Mutating a nanobody against a DUF1893 domain

The starting design is a 123-residue nanobody modelled against a DUF1893 domain-containing protein from the TACK group.

Target sequence: MLKNDLSFVIVKNGEILFESREGGVRKILETVRDHGQKLVNSALADKVVGKAVMLIALKVGFDSIYAKILSKSALDIASKANKSLVFDEVVESILNKDGTDICPFEKSVKFVEDPEIAYNILCKMVFK

Starting nanobody sequence: QVQLQESGGGLVQAGGSLRLSCAASGRTSSISTIGWFRQAPGKEREFVTAIDLPLGTTNYADSVKGRFTISRDNAKNTAYLQMNSLKPEDTAVYYCAGARRGVLRNIGAFDYWGQGTQVTVSS

The predicted pose of the binder on its target:
Amino acid sequence: MLKNDLSFVIVKNGEILFESREGGVRKILETVRDHGQKLVNSALADKVVGKAVMLIALKVGFDSIYAKILSKSALDIASKANKSLVFDEVVESILNKDGTDICPFEKSVKFVEDPEIAYNILCKMVFK
Amino acid sequence: QVQLQESGGGLVQAGGSLRLSCAASGRTSSISTIGWFRQAPGKEREFVTAIDLPLGTTNYADSVKGRFTISRDNAKNTAYLQMNSLKPEDTAVYYCAGARRGVLRNIGAFDYWGQGTQVTVSS
């Protein structure tokens, strides 16, 4: 499904549309910003899916999501949205690089459930 | 490697209740998700409900929400489907399914399947 050195891959009709080794939410946000309509009804495989990535996925309309590591809050959002999801492991939260605190992107959408609002918040953080 | 056996199917009047059981045997520690699917004659197999065993999180198809309840008994390696307020459109073969991975609604990700048990709801 997802090679060890990839952060995410997007597949549609059995073909890879995009892939990235770059961690964090920046690259997936760039891909969604630049190619949004092409991504509808595609599949996302992502190494680490927190609530932020899940809300981006709901905004985009990915048909299905495959996560190696999934946060509890991402699972809750996907369940409420009746999303097709496969995951290997669940963690309580997605941590920052140092492992000392919750990821800033996760904090920014902690109380957000609307995918469009989340997308706007995340874009403001990343594309200043 | 894992076997799943459904029981509890049968004929019931509309408005009635029925409880299905799914007994798991073999390497049951490898199962992370147990779900129920159903297939009416001439239709594709459809998702009914599932439970993620580590977290206990449940998910239901809209057509059964509020009427059906999935539960488990880890000591007996058994999952249950309580079906209340049954309707003729609930008539189907009900299948228990198990997955080694966490799964939400993705039928293709279920690794193990039971043989099915018939549920018939008469008007």

Residues are numbered sequentially along each chain, not by an antibody scheme. The nanobody's CDR3 lies along a target strand, where its G102 and L104 form backbone hydrogen bonds with the target's F87 and L85. Its R101, N106 and A109 rest against target V86, and its R105 hydrogen-bonds to N82 in a target loop. From CDR2, L55 touches target V90, and N59 hydrogen-bonds to S79 in a target helix.

All structures and binding effects here are computed, and only experiments could confirm them. Each step mutates the nanobody and is compared with the baseline, the best design so far.

1. Problem: Does G102N, in CDR3, reduce predicted binding? Solution: Yes, sharply. Asparagine keeps the backbone bond to target F87, packs against that residue and adds hydrogen bonds to the backbone of F87 and D88. These contacts do not explain the loss; perhaps the loop needs a conformation that glycine adopts more easily.

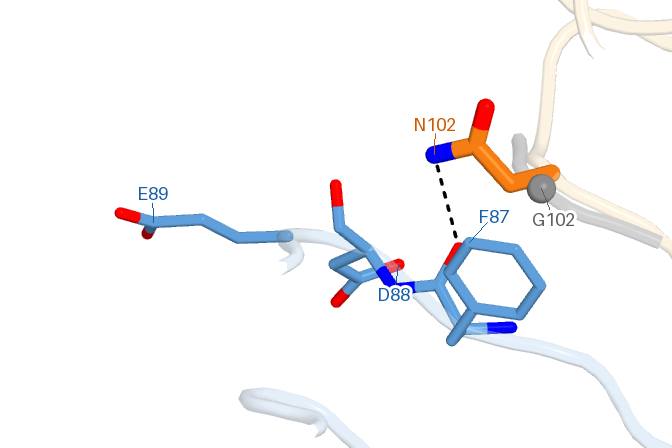
G102N beside target F87, D88 and E89, with the old side chain gray, the new one orange and target residues blue, as in every close-up. Each close-up shows one of several predicted models, with close polar atoms joined by dashes; only those that persist from model to model count as bonds in the text.

2. Problem: Tell me whether T58M, in CDR2, gains or loses predicted affinity. Solution: Neither; it is about the same. Threonine and methionine both lack steady target contact, and although the nanobody's L55 now touches target K72, the baseline stays.

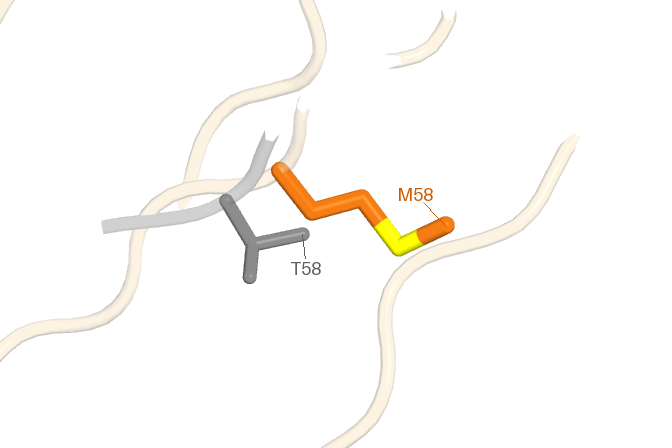
T58M, with no target residue close enough to draw.

3. Problem: Might R105K, in CDR3, make this a weaker binder? Solution: Yes, it is predicted to be weaker. Lysine keeps the positive charge and still lies against target N82, but loses arginine's hydrogen bond to it, a plausible cost in this pose.

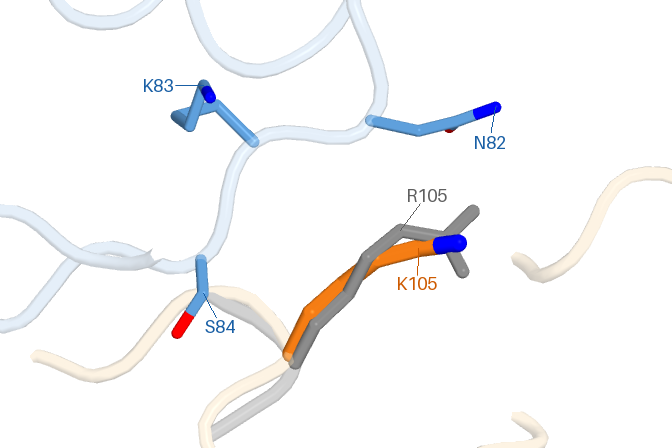
R105K near target N82, K83 and S84.

4. Problem: Is predicted binding lower or higher after D52Q/G102I? Solution: Much lower. In the baseline, CDR2's D52 grazes target F87 while G102 bonds to its backbone. The variant cannot be placed reliably. Step 1 makes the loss of glycine a suspect, but the two mutations are not separated.

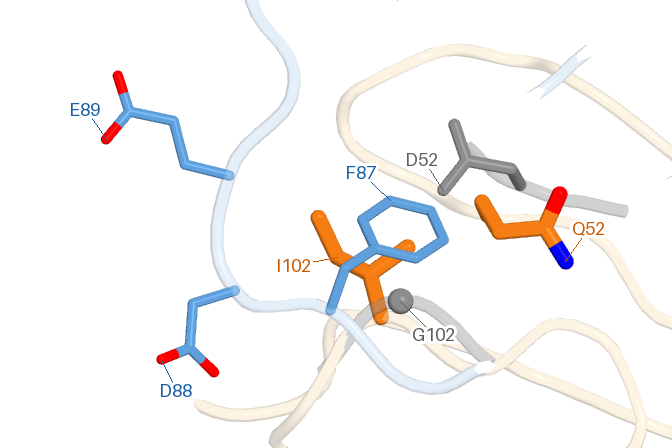
D52Q/G102I with target F87, D88 and E89.

5. Problem: Does L55F/V103F reduce predicted binding? Solution: Yes, greatly. CDR2's L55 rests on target V90, and CDR3's V103 only brushes L85 and F87. With both enlarged, no dependable binding arrangement emerges. The rings may crowd the interface, though either or both could be responsible.

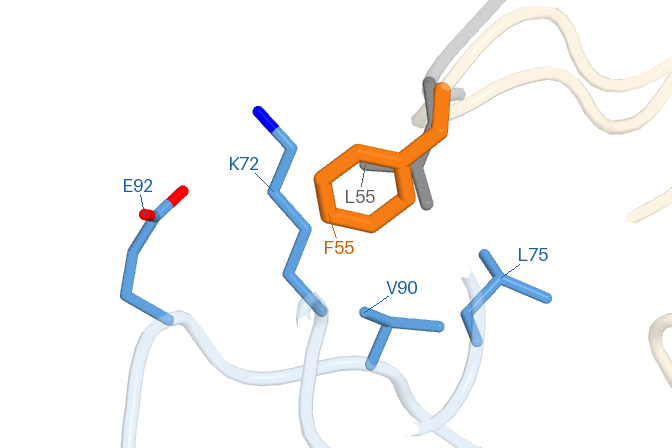
L55F near target K72, L75, V90 and E92.

6. Problem: Tell me whether N59S/L104I gains or loses affinity. Solution: It gains predicted affinity and becomes the baseline. The shorter S59 packs against target S79 instead of hydrogen-bonding to it. I104 keeps leucine's backbone bond to target L85 and its contacts with A78, S79 and L85, and also reaches N82.

Elsewhere, the nanobody's T57 meets target L75, while framework F47 meets N82 and framework K65 bonds to the backbone of K80. R105 loses its original hydrogen bond to N82. The nanobody seems to settle more snugly against the helix, but neither mutation can take the credit alone.

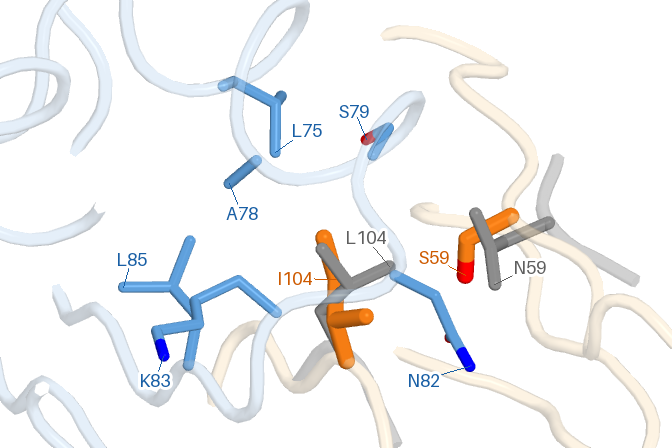
N59S/L104I with target L75, A78, S79, N82, K83 and L85.

7. Problem: Would R105L make this a weaker binder? Solution: Yes, far weaker in the prediction. In this baseline, R105 bonds to the backbone of target N82 and lies against S84; leucine keeps only the S84 contact. The nanobody's Y60 and D62 gain hydrogen bonds to N82, but F47 and I104 lose touch with it, and K65 releases target K80. This polar loop appears to suit a charged side chain better than a greasy one.

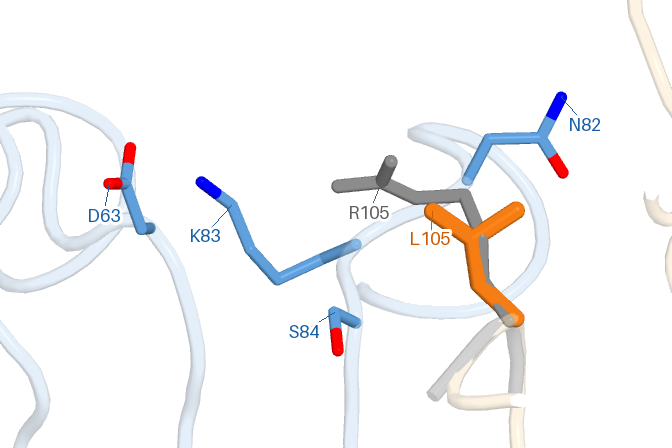
R105L near target D63, N82, K83 and S84.

8. Problem: Is computed binding lower or higher after A109T, in CDR3? Solution: Much lower. Alanine's methyl group sits against target V86, whereas the threonine variant has no reliable placement. There may be no room for a branched side chain.

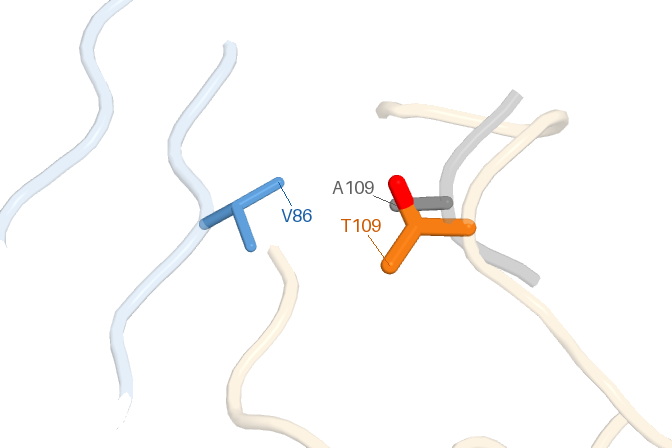
A109T beside target V86.

9. Problem: Does R101F/G102F reduce predicted binding? Solution: Yes, severely. Baseline R101 lies on target V86 and forms a salt bridge with D88, while G102 pairs with F87. The mutations remove both the charge and the glycine, and the model finds no convincing fit. Their separate costs are unknown.

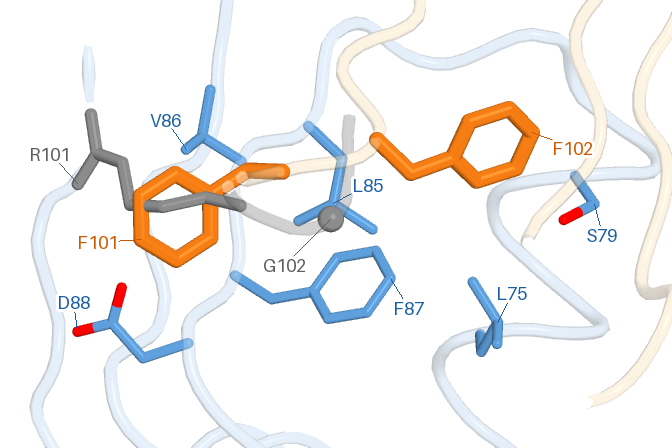
R101F/G102F laid onto the earlier design's pose, with target L75, S79, L85, V86, F87 and D88.

10. Problem: Tell me whether G102Y gains or loses affinity. Solution: It loses a great deal of predicted affinity. Glycine's backbone pairing with target F87 gives way to an uncertain placement. With no accompanying mutation, this suggests that a ring here is disruptive by itself.

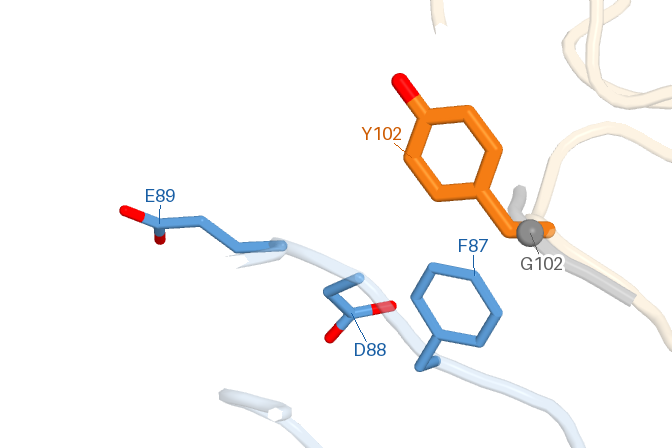
G102Y near target F87, D88 and E89.

11. Problem: Might N106L, in CDR3, make this a weaker binder? Solution: Yes, it is expected to be weaker. Asparagine hydrogen-bonds to target Y66 and packs against V86. Leucine, similar in size but nonpolar, cannot make that bond and only skims S84 and V86. The nanobody's A109 also loses V86, so the amide may help seat this part of the loop.

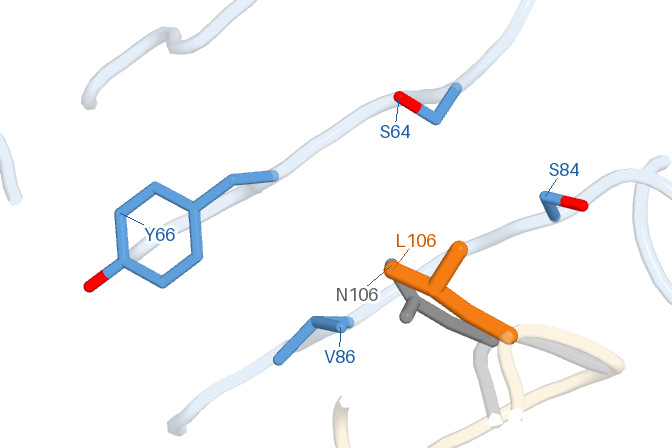
N106L near target S64, Y66, S84 and V86.

12. Problem: Is predicted binding lower or higher after G102P? Solution: Far lower. Where glycine bonds to target F87, the proline variant has no trustworthy fit. Proline restricts the backbone and lacks an amide hydrogen, and either feature could upset strand pairing.

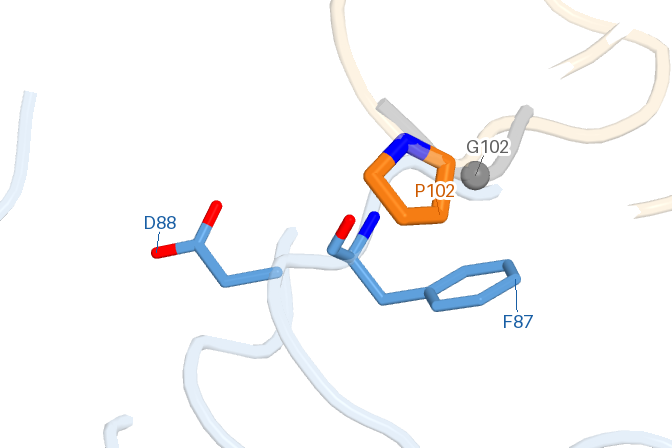
G102P beside target F87 and D88.

13. Problem: Does G102M reduce predicted binding? Solution: Yes, heavily. The model again cannot place the nanobody with confidence once the glycine facing target F87 is replaced. Even a flexible, unbranched side chain fares poorly, suggesting that the position needs glycine's tiny size or backbone freedom.

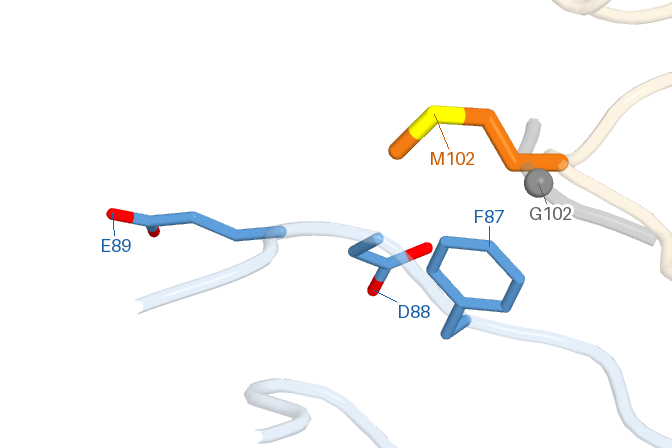
G102M near target F87, D88 and E89.

14. Problem: Tell me whether R101Q gains or loses affinity. Solution: Neither; predicted affinity is essentially unchanged, and the baseline stays. Glutamine still lies on target V86 and replaces the salt bridge to D88 with a hydrogen bond. A long polar side chain appears sufficient, even without a charge.

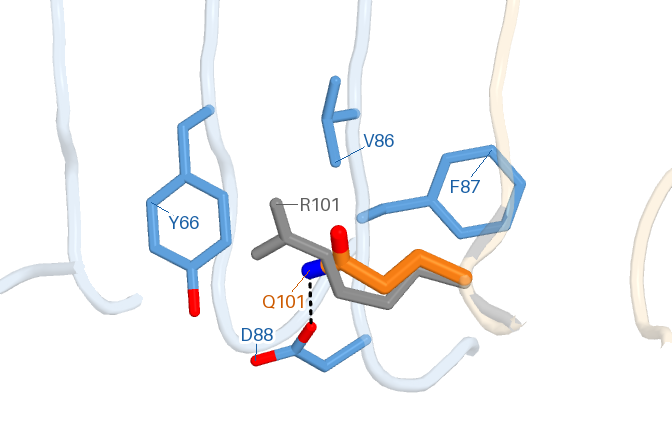
R101Q with target Y66, V86, F87 and D88.

15. Problem: Would R105K, now on the N59S/L104I baseline, make this a weaker binder? Solution: Not weaker; it is predicted to be stronger and is carried forward. Lysine gives up arginine's bond to the backbone of target N82, but packs against both N82 and S84. The same mutation hurt in step 3. Arginine's original hydrogen bond went in step 6, so replacing it may now cost less, though the contacts do not fully explain the gain.

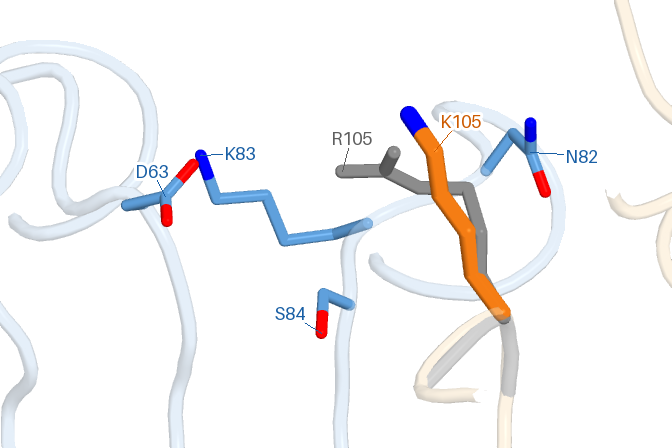
R105K with target D63, N82, K83 and S84.

16. Problem: Is predicted binding lower or higher after D52Y, in CDR2? Solution: Higher, and the mutation joins the baseline. Aspartate makes only glancing contact with target L75 and F87, whereas tyrosine packs against both and against V90. An aromatic ring probably covers this hydrophobic patch better than a short, charged group.

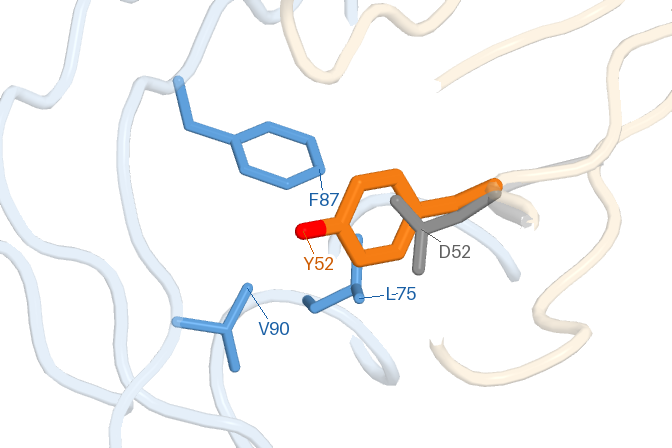
D52Y against target L75, F87 and V90.

17. Problem: Does V103I/I104K reduce predicted binding? Solution: Yes, by a wide margin. I103 brushes target L85 and F87 just as valine does. K104 keeps the backbone bond to L85 but loses isoleucine's packing on A78, S79, N82 and L85. The nanobody shifts, and its F47, T57 and S59 lose their contacts. Putting a charge in a largely nonpolar niche is the likelier cause, although neither mutation is tested alone.

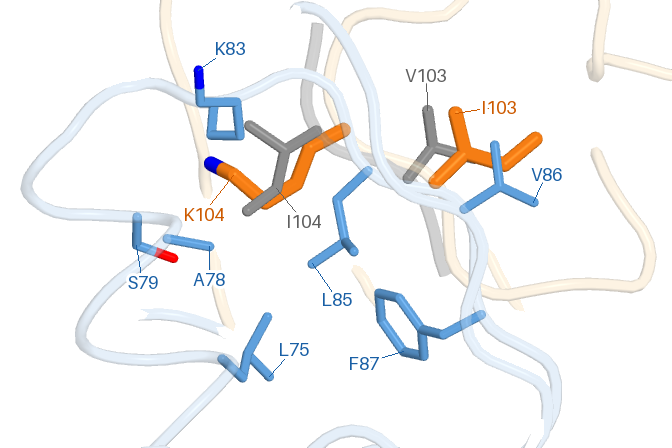
V103I/I104K with target L75, A78, S79, K83, L85, V86 and F87.

The best design overall comes from step 16 and carries D52Y/N59S/L104I/R105K. Its interface is modelled with confidence, and its predicted binding is far better than the starting design's.

Final nanobody sequence: QVQLQESGGGLVQAGGSLRLSCAASGRTSSISTIGWFRQAPGKEREFVTAIYLPLGTTSYADSVKGRFTISRDNAKNTAYLQMNSLKPEDTAVYYCAGARRGVIKNIGAFDYWGQGTQVTVSS

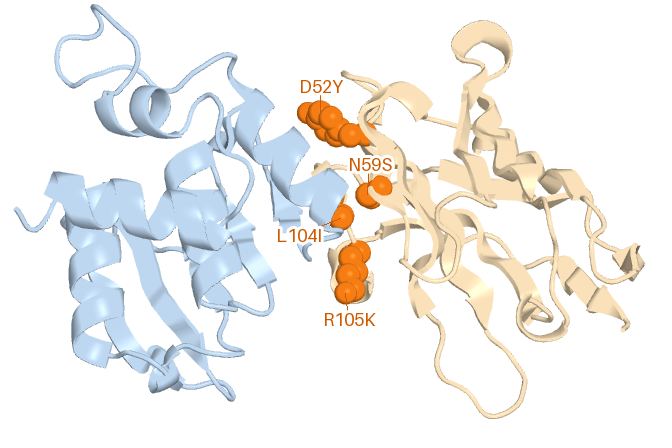
The final complex, with the target pale blue, the nanobody pale orange and side chains that differ from the start as orange spheres.

What does this target want from a binder? The predictions favor a CDR3 that pairs with the backbone of target L85 and F87, with glycine at nanobody position 102 and an aliphatic side chain at 104, between the target's strand and helix. Around target V86, they favor a long polar residue at 101, asparagine at 106 and a small alanine at 109. Position 105 does best with a positive charge, with the choice of lysine or arginine depending on the rest of the interface.

In CDR2, the predictions favor tyrosine at 52 over target L75, F87 and V90, alongside L55. Serine at 59, paired with I104, accompanies added contacts from the nanobody's T57, F47 and K65. They argue against replacing G102, putting leucine at 105 or 106, or putting threonine at 109, and against the combinations L55F/V103F and V103I/I104K.